Nanobody variants against a HicA family toxin

Our target is a type II toxin-antitoxin system HicA family toxin from Betaproteobacteria: MRFRVINTTVEVGMSNKHLHLLQSIYRDPPSANIHWREIESLLVHLGASIEAAHGSRFRIVLNKVEVFLHHPHNSSTCPKQEIKQIREFLAHAGVTLSSYEAGL

Our starting nanobody, numbered sequentially along the chain: EVQLVESGGGLVQAGESLRLSCAASGSLSDAILVGWYRQPPGKQREGVAAIFLDGDIHYAESVKGRFAISKANAKNTVYLQMNSLRPEDTAVYYCKVTRDFREYWGQGTQVTVSS

Predicted starting complex, target first:
């Protein structure tokens, strides 16, 4: 069940926050103010699995595609290099702006 | 660093209700997801219900209108109210919490619904 929040009528699902985040991830260059908690929220809403790996790495699996991300313990914002990795991962997993909007 | 313990499972007849509890060893107020999953006999684990940090609540289509998930942050506990139970609801039910890019799972509680 995925509906936009509209003024006085609220139908809850994947929010405009996640759509905006996808736009920020796919923008060239990517937005500088993407936080790791926003990334985590998006991944979890998409149904990705998350497992700790050695060091500060995390194994993410979505639609049988995997990526290893580095999350520095001393930073809340996601570096642009990691955002590019996330973009590539999402694209390979079939999550693009067009596919996400089609599922709304 | 979060330990989860499910309770409330058991054997019931079709049409009856059960309430599952999941006690967490830490705060749930900032968890990205708290949810219930189940593994029916011989099948893969599947999602049942989840509360996301932004307040969204999702249910599997097969349980909509019968199950209700809730969370009591003051008690670090997640609940699953299961009404109008059916034999196909038979499964091991697991609590899951996602935070800080980690998934935490309980060991599960058996729910068996006889006809």

Every structure and every change in binding here is a prediction, not a measurement.

1. For D56→H with F101→S, predicted binding to the target is much lower. In the starting design, D56 in CDR2 only grazes the target, while F101 in CDR3 nestles among the target's W36, I39, E40, I50, F58 and H71. The variant cannot be placed reliably. Losing that ring is the likelier cause, but the mutations are not tested separately.

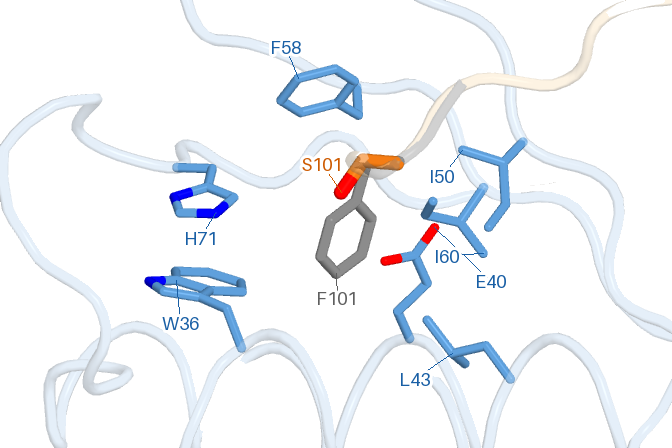
F101→S, laid onto the earlier design's pose near target W36, I50 and F58, with the old side chain gray, the new one orange and target residues blue. In every panel, a dashed line is a polar contact in that particular model; only those that persist from model to model count as bonds in the text.

2. I'd call F52→L a big loser for predicted binding. In CDR2, F52 rests against V44 and H45 on a target helix, and with leucine no convincing complex forms. Both side chains are hydrophobic, so I suspect the flat ring itself matters.

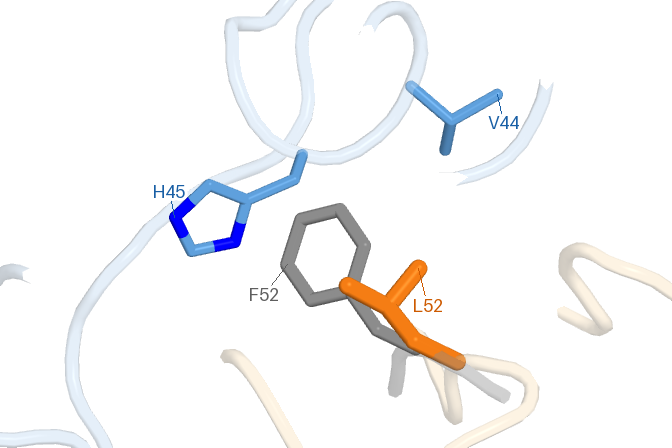
F52→L beside target V44 and H45.

3. F101→L — predicted call: far worse. Leucine keeps the hydrophobic character but offers less surface to the pocket around the target's W36, I50 and F58. The binding mode becomes uncertain, suggesting that this design, as it stands, depends on the larger side chain.

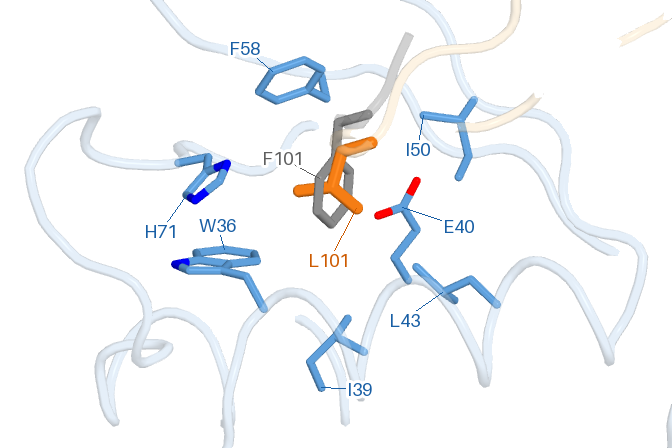
F101→L among target W36, I39, I50 and F58.

4. Relative to the current lead, still our starting design, F52→Y with H58→L makes the predicted interaction much weaker. Both sit in CDR2, where H58 just brushes the target's G13. The added hydroxyl at 52 may fit poorly by the target's V44 and H45, but without a dependable structure we cannot assign blame.

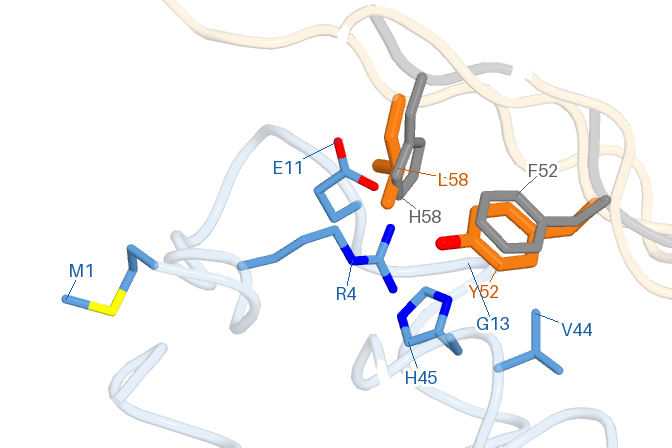
F52→Y and H58→L near target G13, V44 and H45.

5. Here is the binder carrying L53→D, which is predicted to outperform the current lead. This CDR2 leucine hardly reaches the target's R37, whereas aspartate hydrogen-bonds to the target's S41. The binder's I32 also gains contact with R37, though its R102 leaves the target's F58. An underused hydrophobic group becomes a polar partner for a polar surface, which plausibly explains the gain. We carry D53 forward.

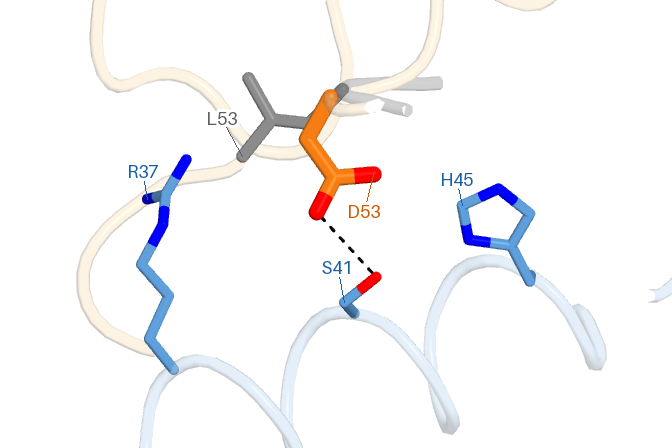
L53→D beside target R37, S41 and H45.

6. For F101→L, now alongside D53, predicted binding is higher. Leucine gives up the target's I39 but keeps W36, E40, I50 and F58, adds H71 and P72, and preserves its backbone hydrogen bond to E40. The binder's R102 also meets the target's H71. This same mutation fared badly in variant 3, so perhaps D53 steadies the complex enough for CDR3 to settle differently. This becomes the current lead.

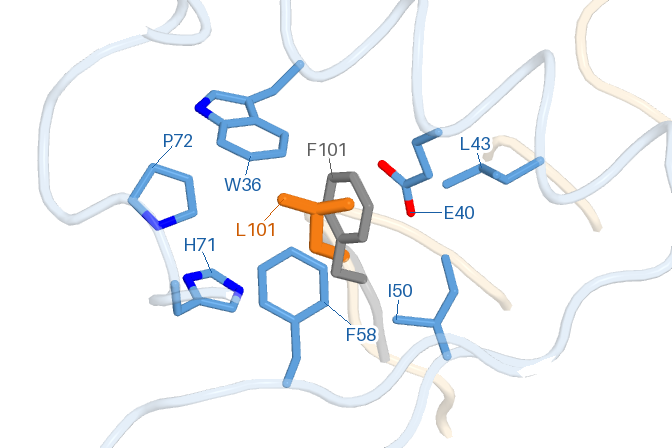
F101→L among target W36, I50, F58, H71 and P72.

7. I'd call I32→V with H58→N neutral for predicted binding. In CDR1, valine covers the same target residues as isoleucine: R37, E40, S41 and V44. The binder's N58 leans on the target's F3, and its T98 reaches E40 and V44, but a salt bridge from its D53 to the target's K17 disappears. Gains and losses may cancel, and we keep neither mutation.

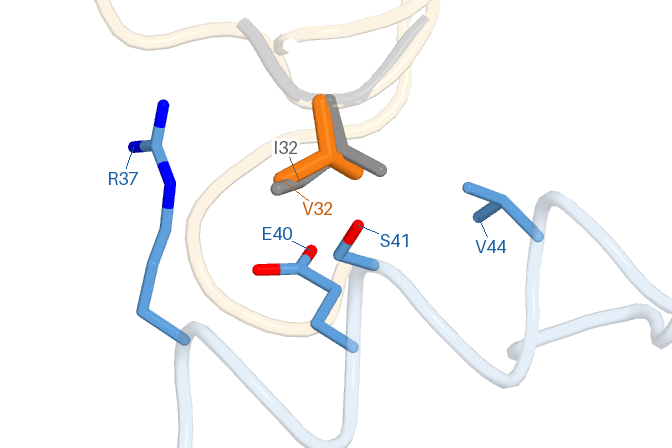
I32→V against target R37, E40, S41 and V44.

8. D100→T — predicted call: far worse. This CDR3 residue hydrogen-bonds through its backbone to the target's E40 and H71. Threonine has the same backbone atoms, yet no trustworthy complex emerges, so those contacts alone don't explain the result. Aspartate may help shape the loop in a way that branched threonine cannot.

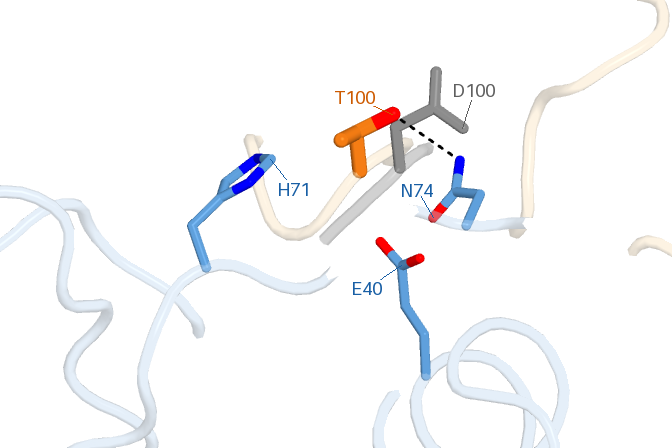
D100→T near target E40, H71 and N74.

9. Relative to the current lead, I32→V with D54→E makes the predicted interaction stronger. Valine again keeps isoleucine's contacts. In CDR2, D54 hydrogen-bonds to the target's H45, while the longer glutamate reaches the target's S15 instead. The binder shifts: its D56 takes over H45, its T98 meets V44, and its D53 loses the salt bridge to K17. Variant 7 hints that glutamate makes the difference, but neither mutation is isolated. We carry both forward.

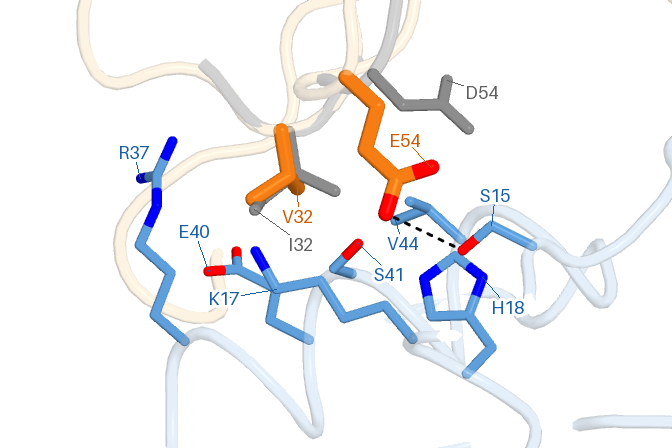
I32→V and D54→E with target S15, K17, R37, E40, S41 and V44.

10. Here is the binder carrying L33→I, which is expected to fall far short of the current lead. L33 in CDR1 lies against the target's V44, and its isomer yields no credible binding mode. Moving the branch next to the backbone may spoil that fit or disturb the loop.

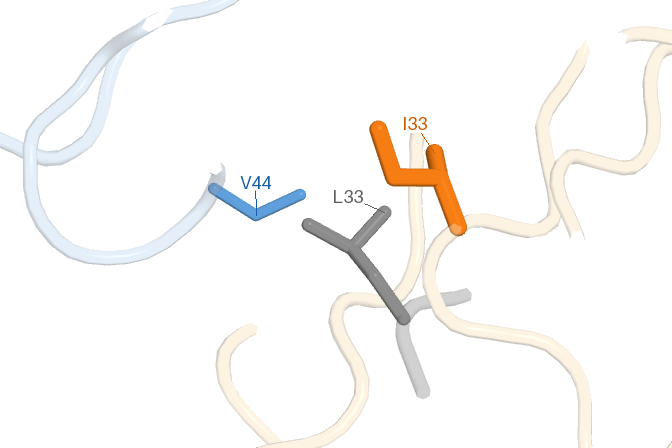
L33→I beside target V44.

11. For D56→R, predicted binding is much lower. Aspartate now hydrogen-bonds to the target's H45, and with arginine the binder's position is unresolved. A long, positive side chain is probably a poor substitute for a short acceptor next to histidine.

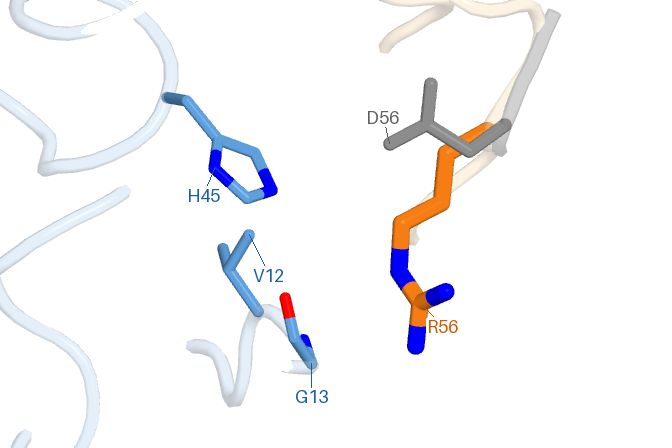
D56→R near target V12, G13 and H45.

12. I'd call V32→L a heavy loser for predicted binding. Leucine touches the same target residues, R37, E40, S41 and V44, but the binder moves. In CDR3, T98 loses the target's V44, and D100 loses its backbone hydrogen bonds to E40 and H71. Since equally large isoleucine is tolerated, leucine's shape is the likely problem.

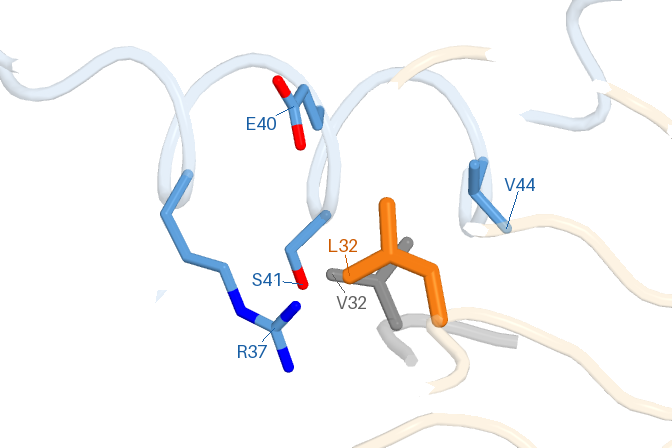
V32→L against target R37, E40, S41 and V44.

13. D56→L — predicted call: far worse. Leucine's side chain cannot hydrogen-bond, and it only skims the target's H45. The binder also loses E54's bond to S15, D100's bond to H71 and L101's contact with I50. I infer that D56 helps seat the whole interface.

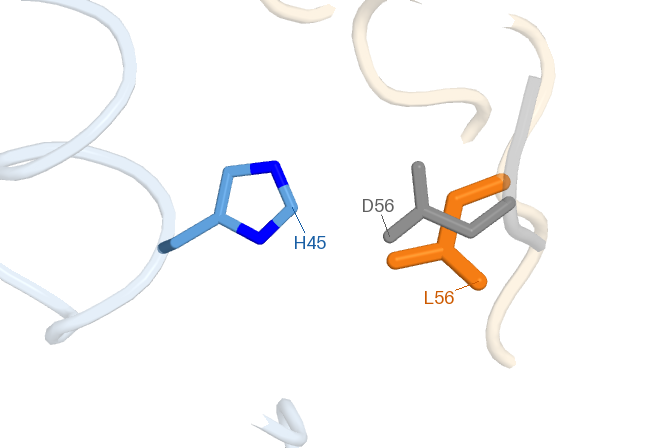
D56→L beside target H45.

14. Relative to the current lead, L101→F with E103→D makes the predicted interaction much weaker. Phenylalanine reaches the target's I39 and I60 but drops P72. At 103 in CDR3, aspartate still bonds to the backbone of the target's I50 and adds a backbone-to-backbone bond, but loses neighbouring S49. The binder shifts, breaking D30's backbone bond to the target's R37 and pulling D100 and R102 off the target's H71. Those losses may outweigh the new contacts, though we cannot say which mutation causes them.

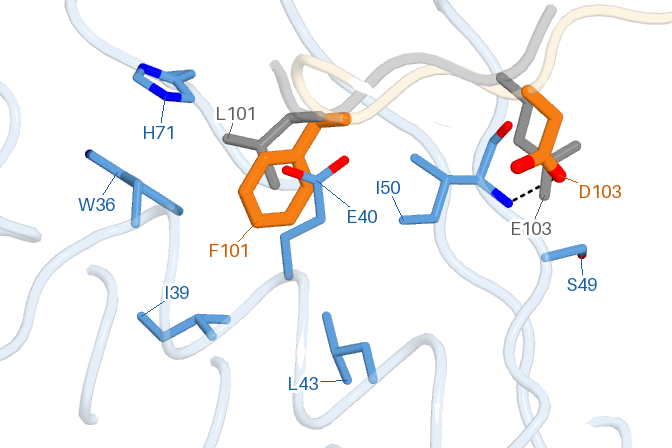
L101→F and E103→D with target W36, I39, S49, I50 and H71.

15. Here is the binder carrying V32→S, which is predicted to match the current lead. With a shift in position, serine gives up contact with the target's R37 and S41, stays against E40 and V44, and hydrogen-bonds to E40. That bond may compensate for the lost surface. We keep valine.

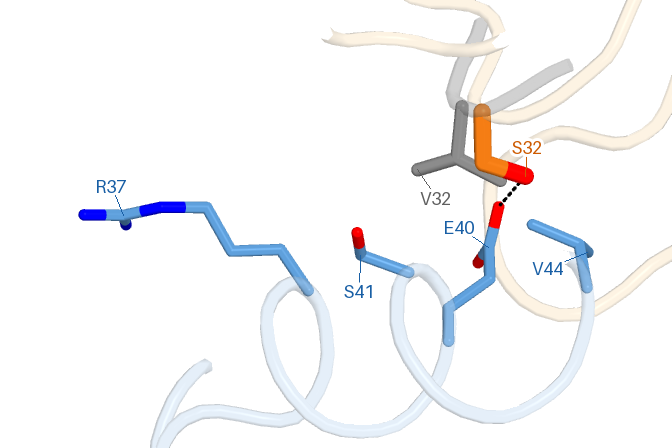
V32→S beside target R37, E40, S41 and V44.

16. For D53→Y, predicted binding is much lower. We remove the carboxylate that bonds to the target's S41, and the complex becomes poorly defined. Tyrosine can hydrogen-bond too, but its hydroxyl sits beyond a bulky ring, probably too far out to substitute.

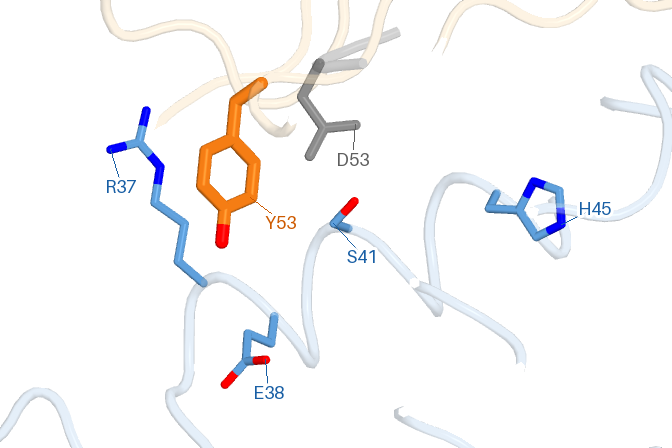
D53→Y near target R37, E38, S41 and H45.

17. I'd call D30→N with F52→H a loser for predicted binding. In CDR1, asparagine retains the backbone bond to the target's R37. Histidine at 52 keeps the target's V44 but loses H45. The binder's D53 regains its salt bridge to K17, while its E54 and D56 lose their bonds to S15 and H45. The changes cluster in CDR2, making the smaller, more polar ring my suspect, though it is not tested alone.

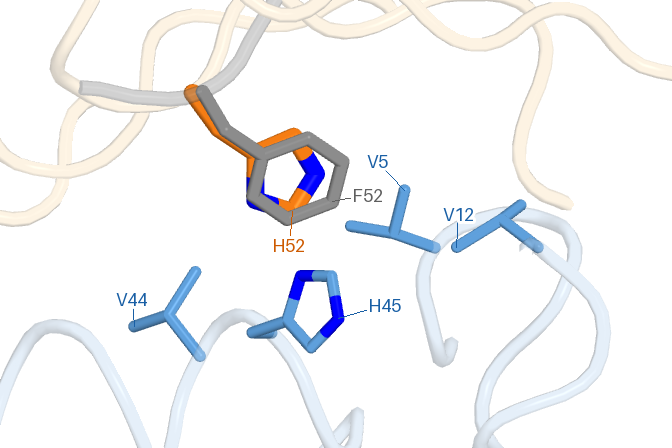
F52→H near target V12, V44 and H45.

18. D53→F — predicted call: far worse. Phenylalanine cannot replace the hydrogen bond to the target's S41, and the binder finds no well-supported placement. Together with leucine and tyrosine, this suggests that the site prefers a small polar group to hydrophobic bulk.

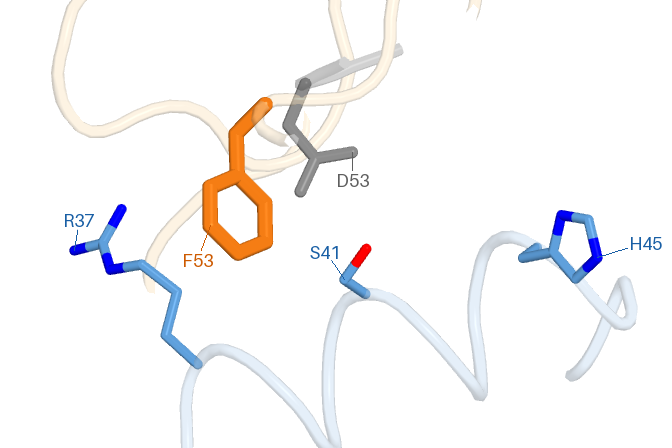
D53→F near target R37, S41 and H45.

The best design overall is variant 9, carrying I32→V, L53→D, D54→E and F101→L. Its interface is modelled with confidence, and it is predicted to bind far better than the starting design.

Its sequence is: EVQLVESGGGLVQAGESLRLSCAASGSLSDAVLVGWYRQPPGKQREGVAAIFDEGDIHYAESVKGRFAISKANAKNTVYLQMNSLRPEDTAVYYCKVTRDLREYWGQGTQVTVSS

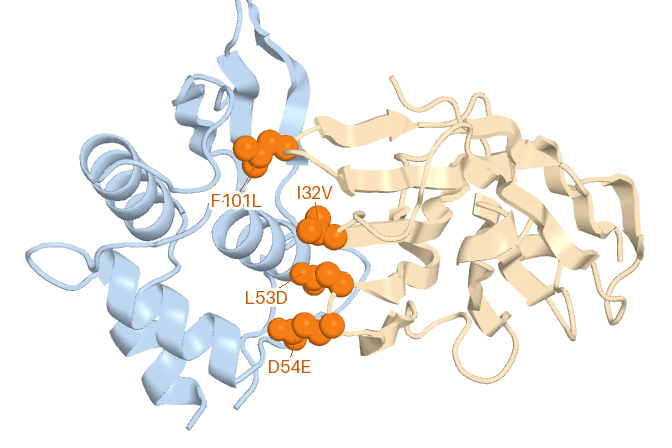
The whole final complex, with the target pale blue, the binder pale orange and the side chains that differ from the start as orange spheres.

So what does this target want? The predictions favor a binder that covers the helix running from W36 to H45, with hydrophobic contacts at the center and hydrogen bonds around them. Over the target's V44, they favor phenylalanine at binder position 52 and leucine at 33. Position 32 accepts valine, serine or isoleucine. The pocket formed by the target's W36, I50, F58, H71 and P72 takes a hydrophobic residue at 101, with leucine preferred once D53 is present.

In CDR2, the predictions favor acidic side chains: D53 for the target's S41, E54 for S15 and D56 for H45. In CDR3, they favor keeping D100, whose backbone bonds to the target's E40 and H71, and the best design also retains E103 against the target's strand at S49 and I50.

They argue against aromatic rings at 53, arginine or leucine at 56, threonine at 100, and even conservative-looking swaps such as leucine at 32 or 52 and isoleucine at 33. These preferences can depend on the rest of the binder, as F101→L shows, so a mutation that is predicted to hurt in one design may be worth trying again in the next.